Designing a nanobody against ribosomal protein bS20

The target is bS20, a protein of the small ribosomal subunit, here from Chloroflexota. The binder is a nanobody of 120 residues.

Target sequence: MANTPSAKKRIRGTERKTARNKMRRSKLRTAVRGAREALAQTAPDAAHKAVMEAISHLDKAAGKRVIHRKNAARRKGRLMKQLSALENKK

Starting nanobody: QVQLQESGGGLVQPGGSLRLSCAASGSGIYIKEAGWYRQTPGNQRELVATIDYHGSTKYADSLKGRFTISRENAENTVYLQMNSLKPEDTAIYYCKYTLIQRSGSDEDYWGQGTQVTVSS

This is the structural model for those sequences.
């Protein structure tokens, strides 16, 4: 009976890491969608804020290896191109 | 193109205060993080404080409570309020900006440095 908690502890540790990564992916998807929506509405101040938020989540997800660094870099580049184009239009 | 303008350094007596500022100018500036570093002769630059886009701050452990970093988003300016200054705080203070380029990559920009001298 003495070491049954050891095995349960290892399983719980894996479940917590899986849940945390799922949360990080969900927050990332929400932030990127928000940035795309703000860019589509042609509201430069809102788009600026939303894109910077998405960039922060992309960097965190890549740093925690939740997504591949190439994936993060590609998505950041696309968002920054769109933001730059929007702000240059006036 | 990005230009940094540092100001606020100088000579101050122990126990005094100084406020450093560093303004970033240029079109299309996207600031990920800004901060202050300092350097004494013969030593590497050491972190003093950073502030990210969300306003989250980080300080060197030895400076907690005496120095405060803040920023003004409308003017792309970061400030370092230095209180209770000691002779040990004498150094060249450098501002640093990490900007997000149009490519999506990060790039660091450094100020020229401003001298802070704490002496009687």
């Amino acid at each position: 009976m003495a070491n049954t908690p050891s095995a349960k502890k290892r399983i719980r540790g894996t479940e917590r890491k899986t849940a945390r990564n799922k949360m990080r992916r969900s927050k990332l998807r929400t932030a990127v969608r928000g940035a795309r929506e703000a860019l589509a509405q042609t509201a430069p101040d809102a788009a600026h804020k939303a894109v910077m938020e998405a960039i922060s989540h992309l960097d965190k997800a890549a740093g925690k290896r939740v997504i591949h660094r190439k994936n993060a870099a590609r998505r950041k580049g696309r968002l920054m191109k769109q933001l730059s184009a929007l702000e240059n239009k006036k | 193109q990005v230009q940094l303008q540092e100001s606020g350094g100088g000579l101050v007596q122990p126990g005094g205060s100084l406020r450093l500022s560093c303004a970033a100018s240029g079109s299309g500036i996207y600031i990920k993080e800004a901060g202050w570093y300092r350097q004494t002769p013969g030593n590497q630059r050491e972190l003093v404080a950073t502030i990210d886009y969300h306003g989250s701050t980080k300080y060197a452990d030895s400076l907690k409570g005496r120095f405060t970093i803040s920023r003004e988003n409308a003017e792309n300016t970061v400030y370092l309020q230095m209180n209770s200054l000691k002779p040990e705080d004498t150094a060249i203070y450098y501002c640093k900006y990490t900007l997000i380029q149009r490519s999506g990559s990060d790039e660091d920009y450094w100020g020229q440095g401003t001298q802070v001298t704490v002496s009687s």

The site is a helical surface spanning the target's H48 to D59 and A73 to E87, where the hydrophobic M52, I55, M80 and L83 lie among polar and charged residues. Numbering runs sequentially along each chain, not by an antibody scheme. All structures and binding effects here are computed, not measured. Every mutation is in the binder, and each candidate is built on and compared with the reference, the best design so far.

1. Problem: Does Y30K give the binder better predicted affinity than the starting reference has? Solution: No, poorer predicted affinity. In CDR1, Y30 lies against the target's H48, M80, L83 and E87 and hydrogen bonds to E87. Lysine could in principle pair with that glutamate, but the candidate has no reliable binding pose. A flexible, charged chain is probably a poor substitute for the broad ring.

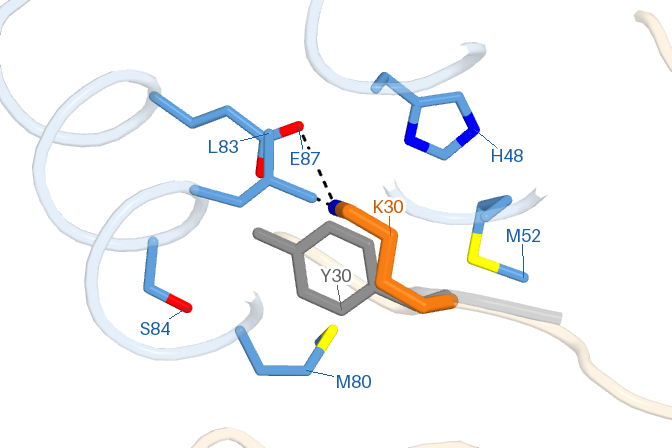
Y30K beside the target's H48, M80, L83 and E87, with the old side chain gray, the new one orange and target residues blue. Dashes in these pictures mark polar contacts in a single prediction; some don't hold up in repeat predictions, and the text doesn't count them.

2. Problem: If G104V were the only difference from the reference, would binding remain the same? Solution: No, it is predicted to decrease. G104, in CDR3, only grazes the target's K76, G77 and M80, and with valine the binder cannot be placed with confidence. The loop may need glycine's backbone freedom, or may have no room for a side chain.

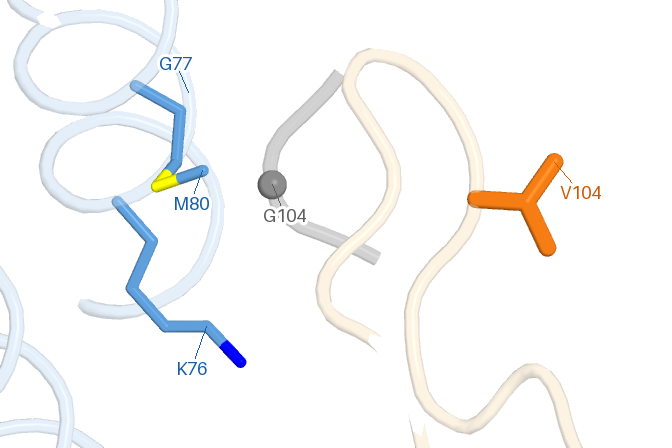
G104V laid onto the reference pose, near the target's K76, G77 and M80.

3. Problem: Do S56T and S103N make the binder bind better? Solution: Yes, predicted binding goes up, and this candidate becomes the reference. The binder's position 56, in CDR2, makes no lasting contact as serine or threonine. Its position 103, in CDR3, just brushes the target's G77 before and after. The contacts do not explain the gain, and neither mutation can be credited alone.

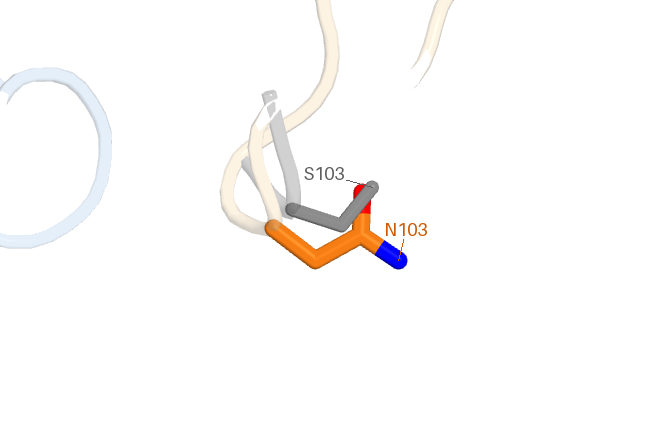
S103N, with no target residue close enough to be drawn.

4. Problem: Could G104A give the binder a tighter hold on the target? Solution: No, a far looser hold is predicted. Glycine's light touch on the target's K76, G77 and M80 gives way to an uncertain pose. Alanine adds only a methyl group and fares badly, as valine does, which suggests a need for glycine itself.

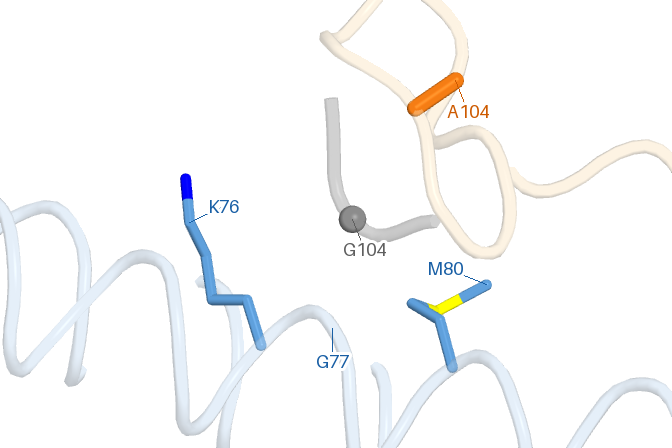
G104A laid onto the reference pose, near the target's K76, G77 and M80.

5. Problem: Is H54F a mutation one would regret ordering? Solution: No, it improves predicted binding and is carried forward. In CDR2, H54 hydrogen bonds to the target's E53 and S56 and rests against E53. Phenylalanine gives up those bonds but packs against the target's M52, E53 and S56, while the binder's Y53 gains contact with the target's H48. Covering the methionine with a nonpolar ring appears to be worth more than the exposed hydrogen bonds.

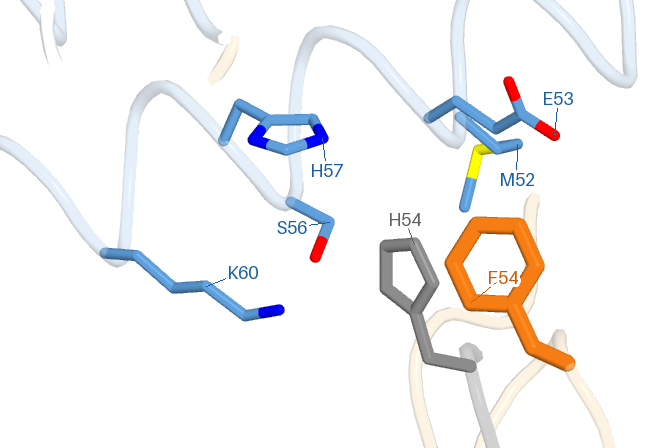
H54F with the target's M52, E53, S56, H57 and K60.

6. Problem: Does the I100W candidate lose or gain affinity relative to the reference? Solution: It loses a great deal of predicted affinity. I100, in CDR3, nestles against the target's M52, I55 and M80, the hydrophobic middle of the site. With tryptophan, no dependable pose emerges. The double ring is probably too large for a space that isoleucine already fills.

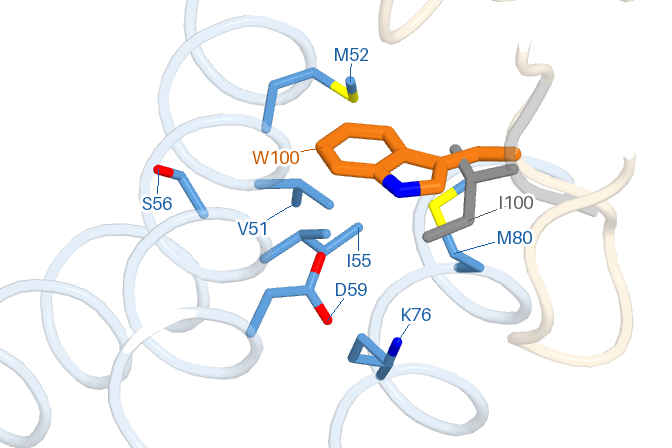
I100W laid onto the reference pose, among the target's M52, I55, D59, K76 and M80.

7. Problem: Do K32P and G104I give better affinity than the reference has? Solution: No, far poorer predicted affinity. K32, in CDR1, forms a salt bridge with the target's D59, though it also sits near the like charge of the target's K76. Proline removes the charge and constrains the backbone, while isoleucine adds bulk where G104 skims the target. The resulting pose is unreliable, and either mutation could be responsible.

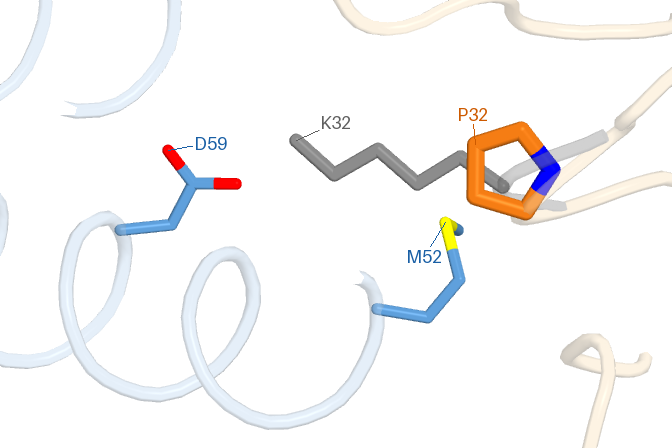
K32P laid onto the reference pose, near the target's M52 and D59.

8. Problem: If Y30F were the only difference from the reference, would binding remain the same? Solution: No, it is predicted to decrease. Removing the hydroxyl ends the hydrogen bond to the target's E87. The binder also takes a different pose, with the ring against the target's I55, K76 and M80 instead of H48, M80, L83 and E87. The hydroxyl may help hold the ring in its place.

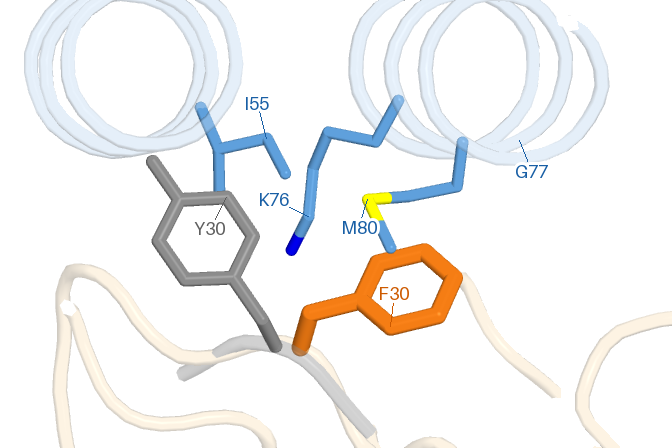
Y30F with the old binder laid onto the new pose, near the target's I55, K76, G77 and M80.

9. Problem: Does R102F make the binder bind better? Solution: No, it is predicted to bind worse. In CDR3, R102 lies along the target's K81 and S84, whereas phenylalanine keeps only S84. The backbone of the binder's G104 gains a hydrogen bond to the target's K76, but this evidently does not compensate. A flat, rigid ring may fit this part of the helix poorly.

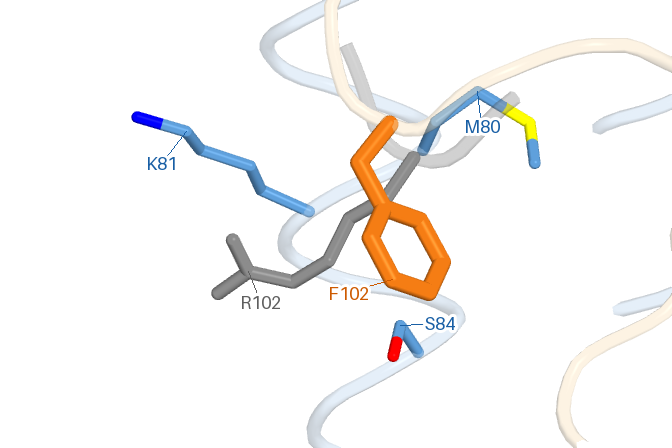
R102F with the target's M80, K81 and S84.

10. Problem: Could G28R give the binder a tighter hold? Solution: No, the predicted hold stays similar, and the reference is unchanged. G28, in CDR1, has no stable contact with the target. Arginine reaches the target's E87 and N88 and hydrogen bonds to N88. At this rim of the site, such contacts may only just repay the cost of immobilizing a long side chain.

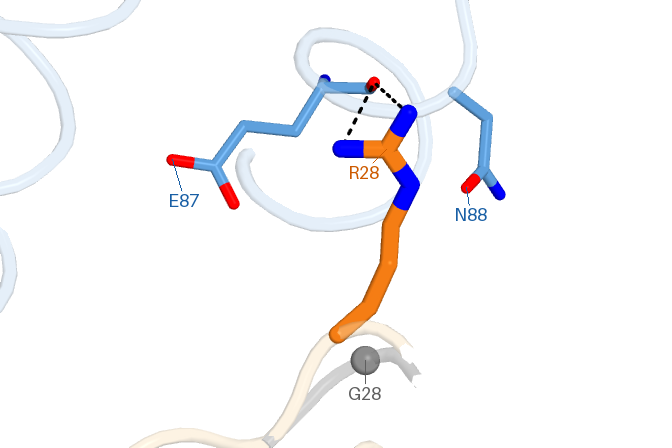
G28R with the target's E87 and N88.

11. Problem: Would one regret ordering R102M with D106W? Solution: Probably, since predicted binding gets worse. Methionine keeps arginine's contact with the target's S84 but loses K81. Replacing D106, in CDR3, removes a negative charge near the target's D59, yet tryptophan hardly reaches that residue. The binder's G104 gains the backbone bond to the target's K76, while its K32 loses the salt bridge to D59. That loss may outweigh the relief of repulsion, though the two mutations cannot be separated.

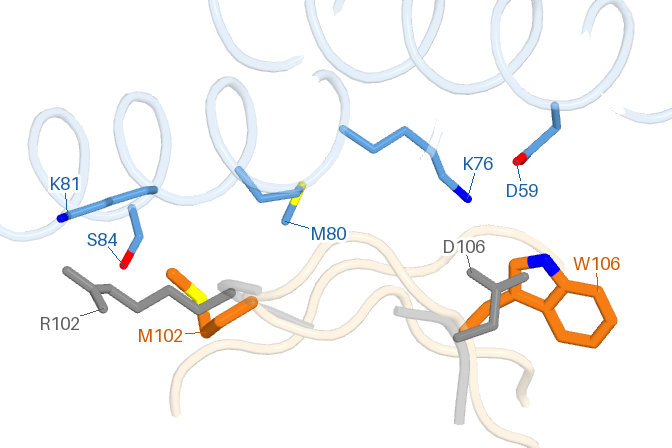
R102M and D106W with the target's D59, K76, M80, K81 and S84.

12. Problem: Does the R102L candidate lose or gain affinity relative to the reference? Solution: It gains predicted affinity and becomes the reference. Leucine keeps the target's S84 and trades K81 for M80, and the binder's G104 forms the backbone bond to the target's K76. That bond and the removal of the positive charge also occur with phenylalanine and methionine, so neither is sufficient. Leucine's fit against M80, which those two do not achieve, is the likelier reason.

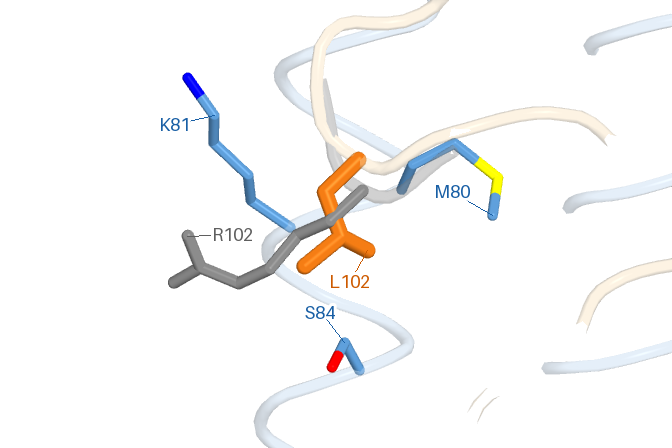
R102L with the target's M80, K81 and S84.

13. Problem: Do K32L and Y53F give better affinity than the reference has? Solution: No, far poorer predicted affinity. Leucine keeps lysine's contact with the target's I55 and adds M52, but cannot form the salt bridge to D59. In CDR2, the binder's ring at 53 shifts from the target's H48, K49 and M52 to M52, E53 and S56.

The rest of the interface rearranges too. The binder's Y30 picks up the target's M52, its F54 leaves M52 and gains H57, its L102 loses S84, and its D106 pairs with K76. The lost D59 bridge is a plausible cause, but Y53F may contribute.

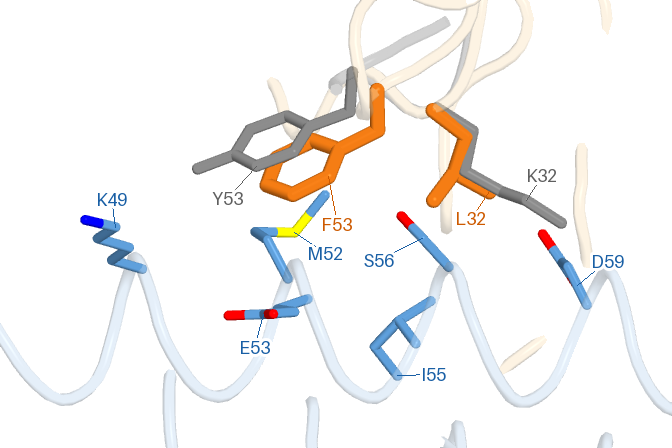
Y53F and K32L with the old binder laid onto the new pose, near the target's K49, M52, E53, I55, S56 and D59.

14. Problem: If K32S were the only difference from the reference, would binding remain the same? Solution: No, it is predicted to decrease sharply. Serine loses both the salt bridge to the target's D59 and the packing against I55, and merely brushes M52. The binder's L102 also loses the target's S84. This single mutation suggests that lysine's reach and charge are worth much more than the cost of sitting near the target's K76.

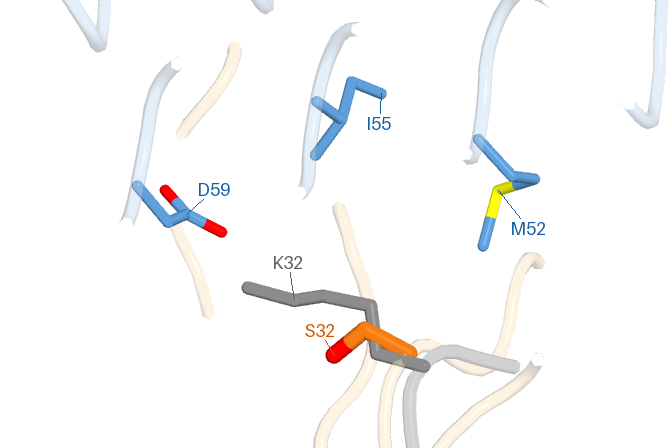
K32S with the target's M52, I55 and D59.

15. Problem: Do F54V and Q101R make the binder bind better? Solution: No, it is predicted to bind worse. The binder's F54 covers the target's M52 and E53, whereas the shorter valine makes no lasting contact. Position 101, in CDR3, only grazes the target's M80 as glutamine or arginine. The missing ring is the more visible explanation, although an effect of the added charge cannot be excluded.

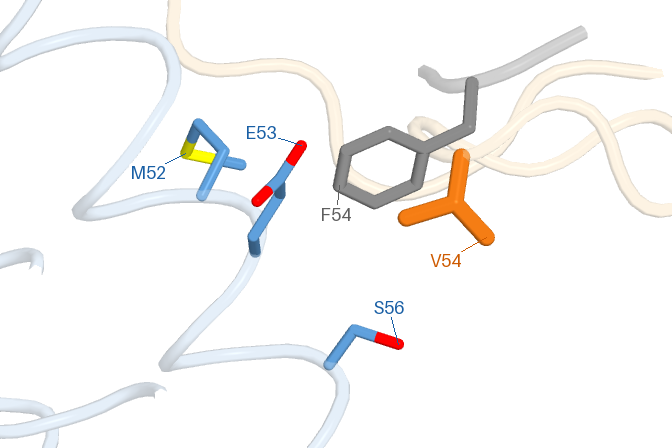
F54V with the target's M52, E53 and S56.

16. Problem: Could Y30F and L102I give the binder a tighter hold? Solution: No, a much looser hold is predicted. This time the phenylalanine stays against the target's H48, M80, L83, S84 and E87, but it again lacks the hydrogen bond to E87. Isoleucine, which branches closer to the backbone than leucine, keeps the target's S84 and exchanges M80 for K81. Both changes could hurt, and their shares are unknown.

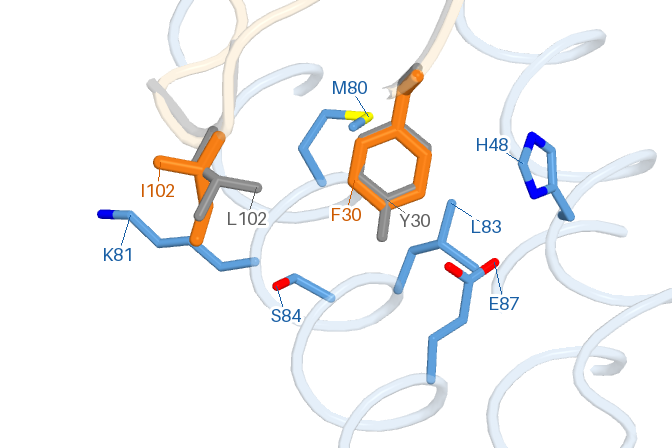
Y30F and L102I with the target's H48, M80, K81, L83, S84 and E87.

17. Problem: Is I100V a mutation one would regret ordering? Solution: Probably, since predicted binding gets worse. Valine, one carbon smaller, still meets the target's M52 and M80 but no longer reaches I55. A new salt bridge between the binder's D106 and the target's K76 does not make up the difference. Taken with the tryptophan result, this points to a space closely matched to isoleucine.

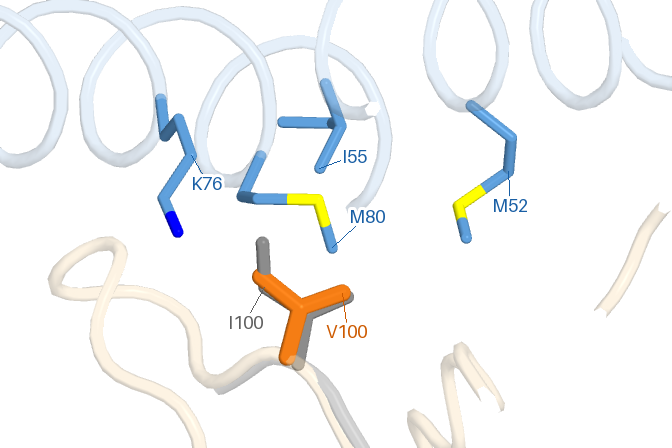
I100V with the target's M52, I55, K76 and M80.

18. Problem: Does the candidate with Y30R and L102E lose or gain affinity relative to the reference? Solution: It loses a great deal of predicted affinity. Arginine keeps the target's H48, M80 and S84, hydrogen bonds to S84 and forms a salt bridge with E87, but gives up tyrosine's packing against L83 and E87. Glutamate keeps the target's S84 and loses M80, and the bond from the binder's G104 to the target's K76 disappears. The new polar contacts seem a poor exchange for nonpolar packing, though neither mutation is isolated.

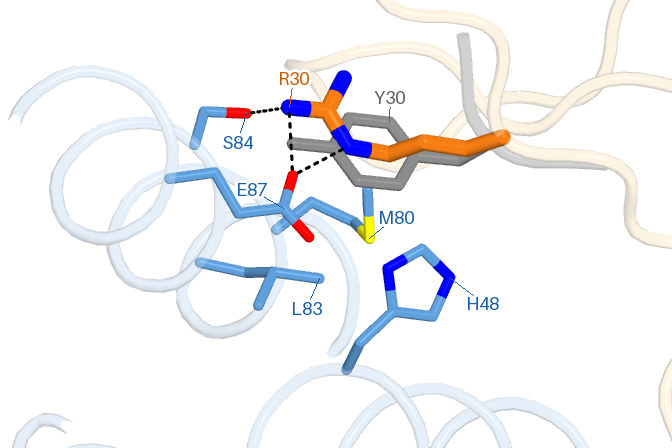
Y30R with the target's H48, M80, L83, S84 and E87.

The best design overall is candidate 12, which carries H54F, S56T, R102L and S103N. It is predicted to bind far better than the starting nanobody, with moderate confidence in the modelled interface.

Final sequence: QVQLQESGGGLVQPGGSLRLSCAASGSGIYIKEAGWYRQTPGNQRELVATIDYFGTTKYADSLKGRFTISRENAENTVYLQMNSLKPEDTAIYYCKYTLIQLNGSDEDYWGQGTQVTVSS

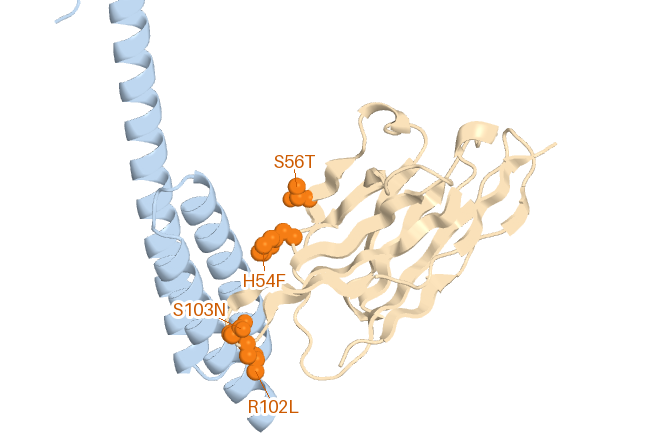
The final complex, with the target pale blue, the binder pale orange and the side chains that differ from the start as orange spheres.

The predictions favor a binder that covers the target's M52, I55, M80 and L83 with closely fitting side chains. On the binder, that means isoleucine at 100, leucine at 102 reaching the target's M80, and phenylalanine at 54 over the target's M52. Y53 packs alongside, though it is never tested alone. Polar anchors flank this patch: the binder's Y30 supplies both a ring and a hydroxyl for the target's E87, and its K32 pairs with the target's D59. Glycine is preferred at 104, where the backbone bonds to the target's K76. T56 and N103 are favored as a pair, for reasons the contacts leave open.

The predictions argue against adding a side chain at 104, enlarging or shrinking I100, replacing Y30 or K32, and treating hydrophobic residues as interchangeable at 102. An extra hydrogen bond or salt bridge is not in itself a predicted gain, especially at the rim of the site or at the expense of packing.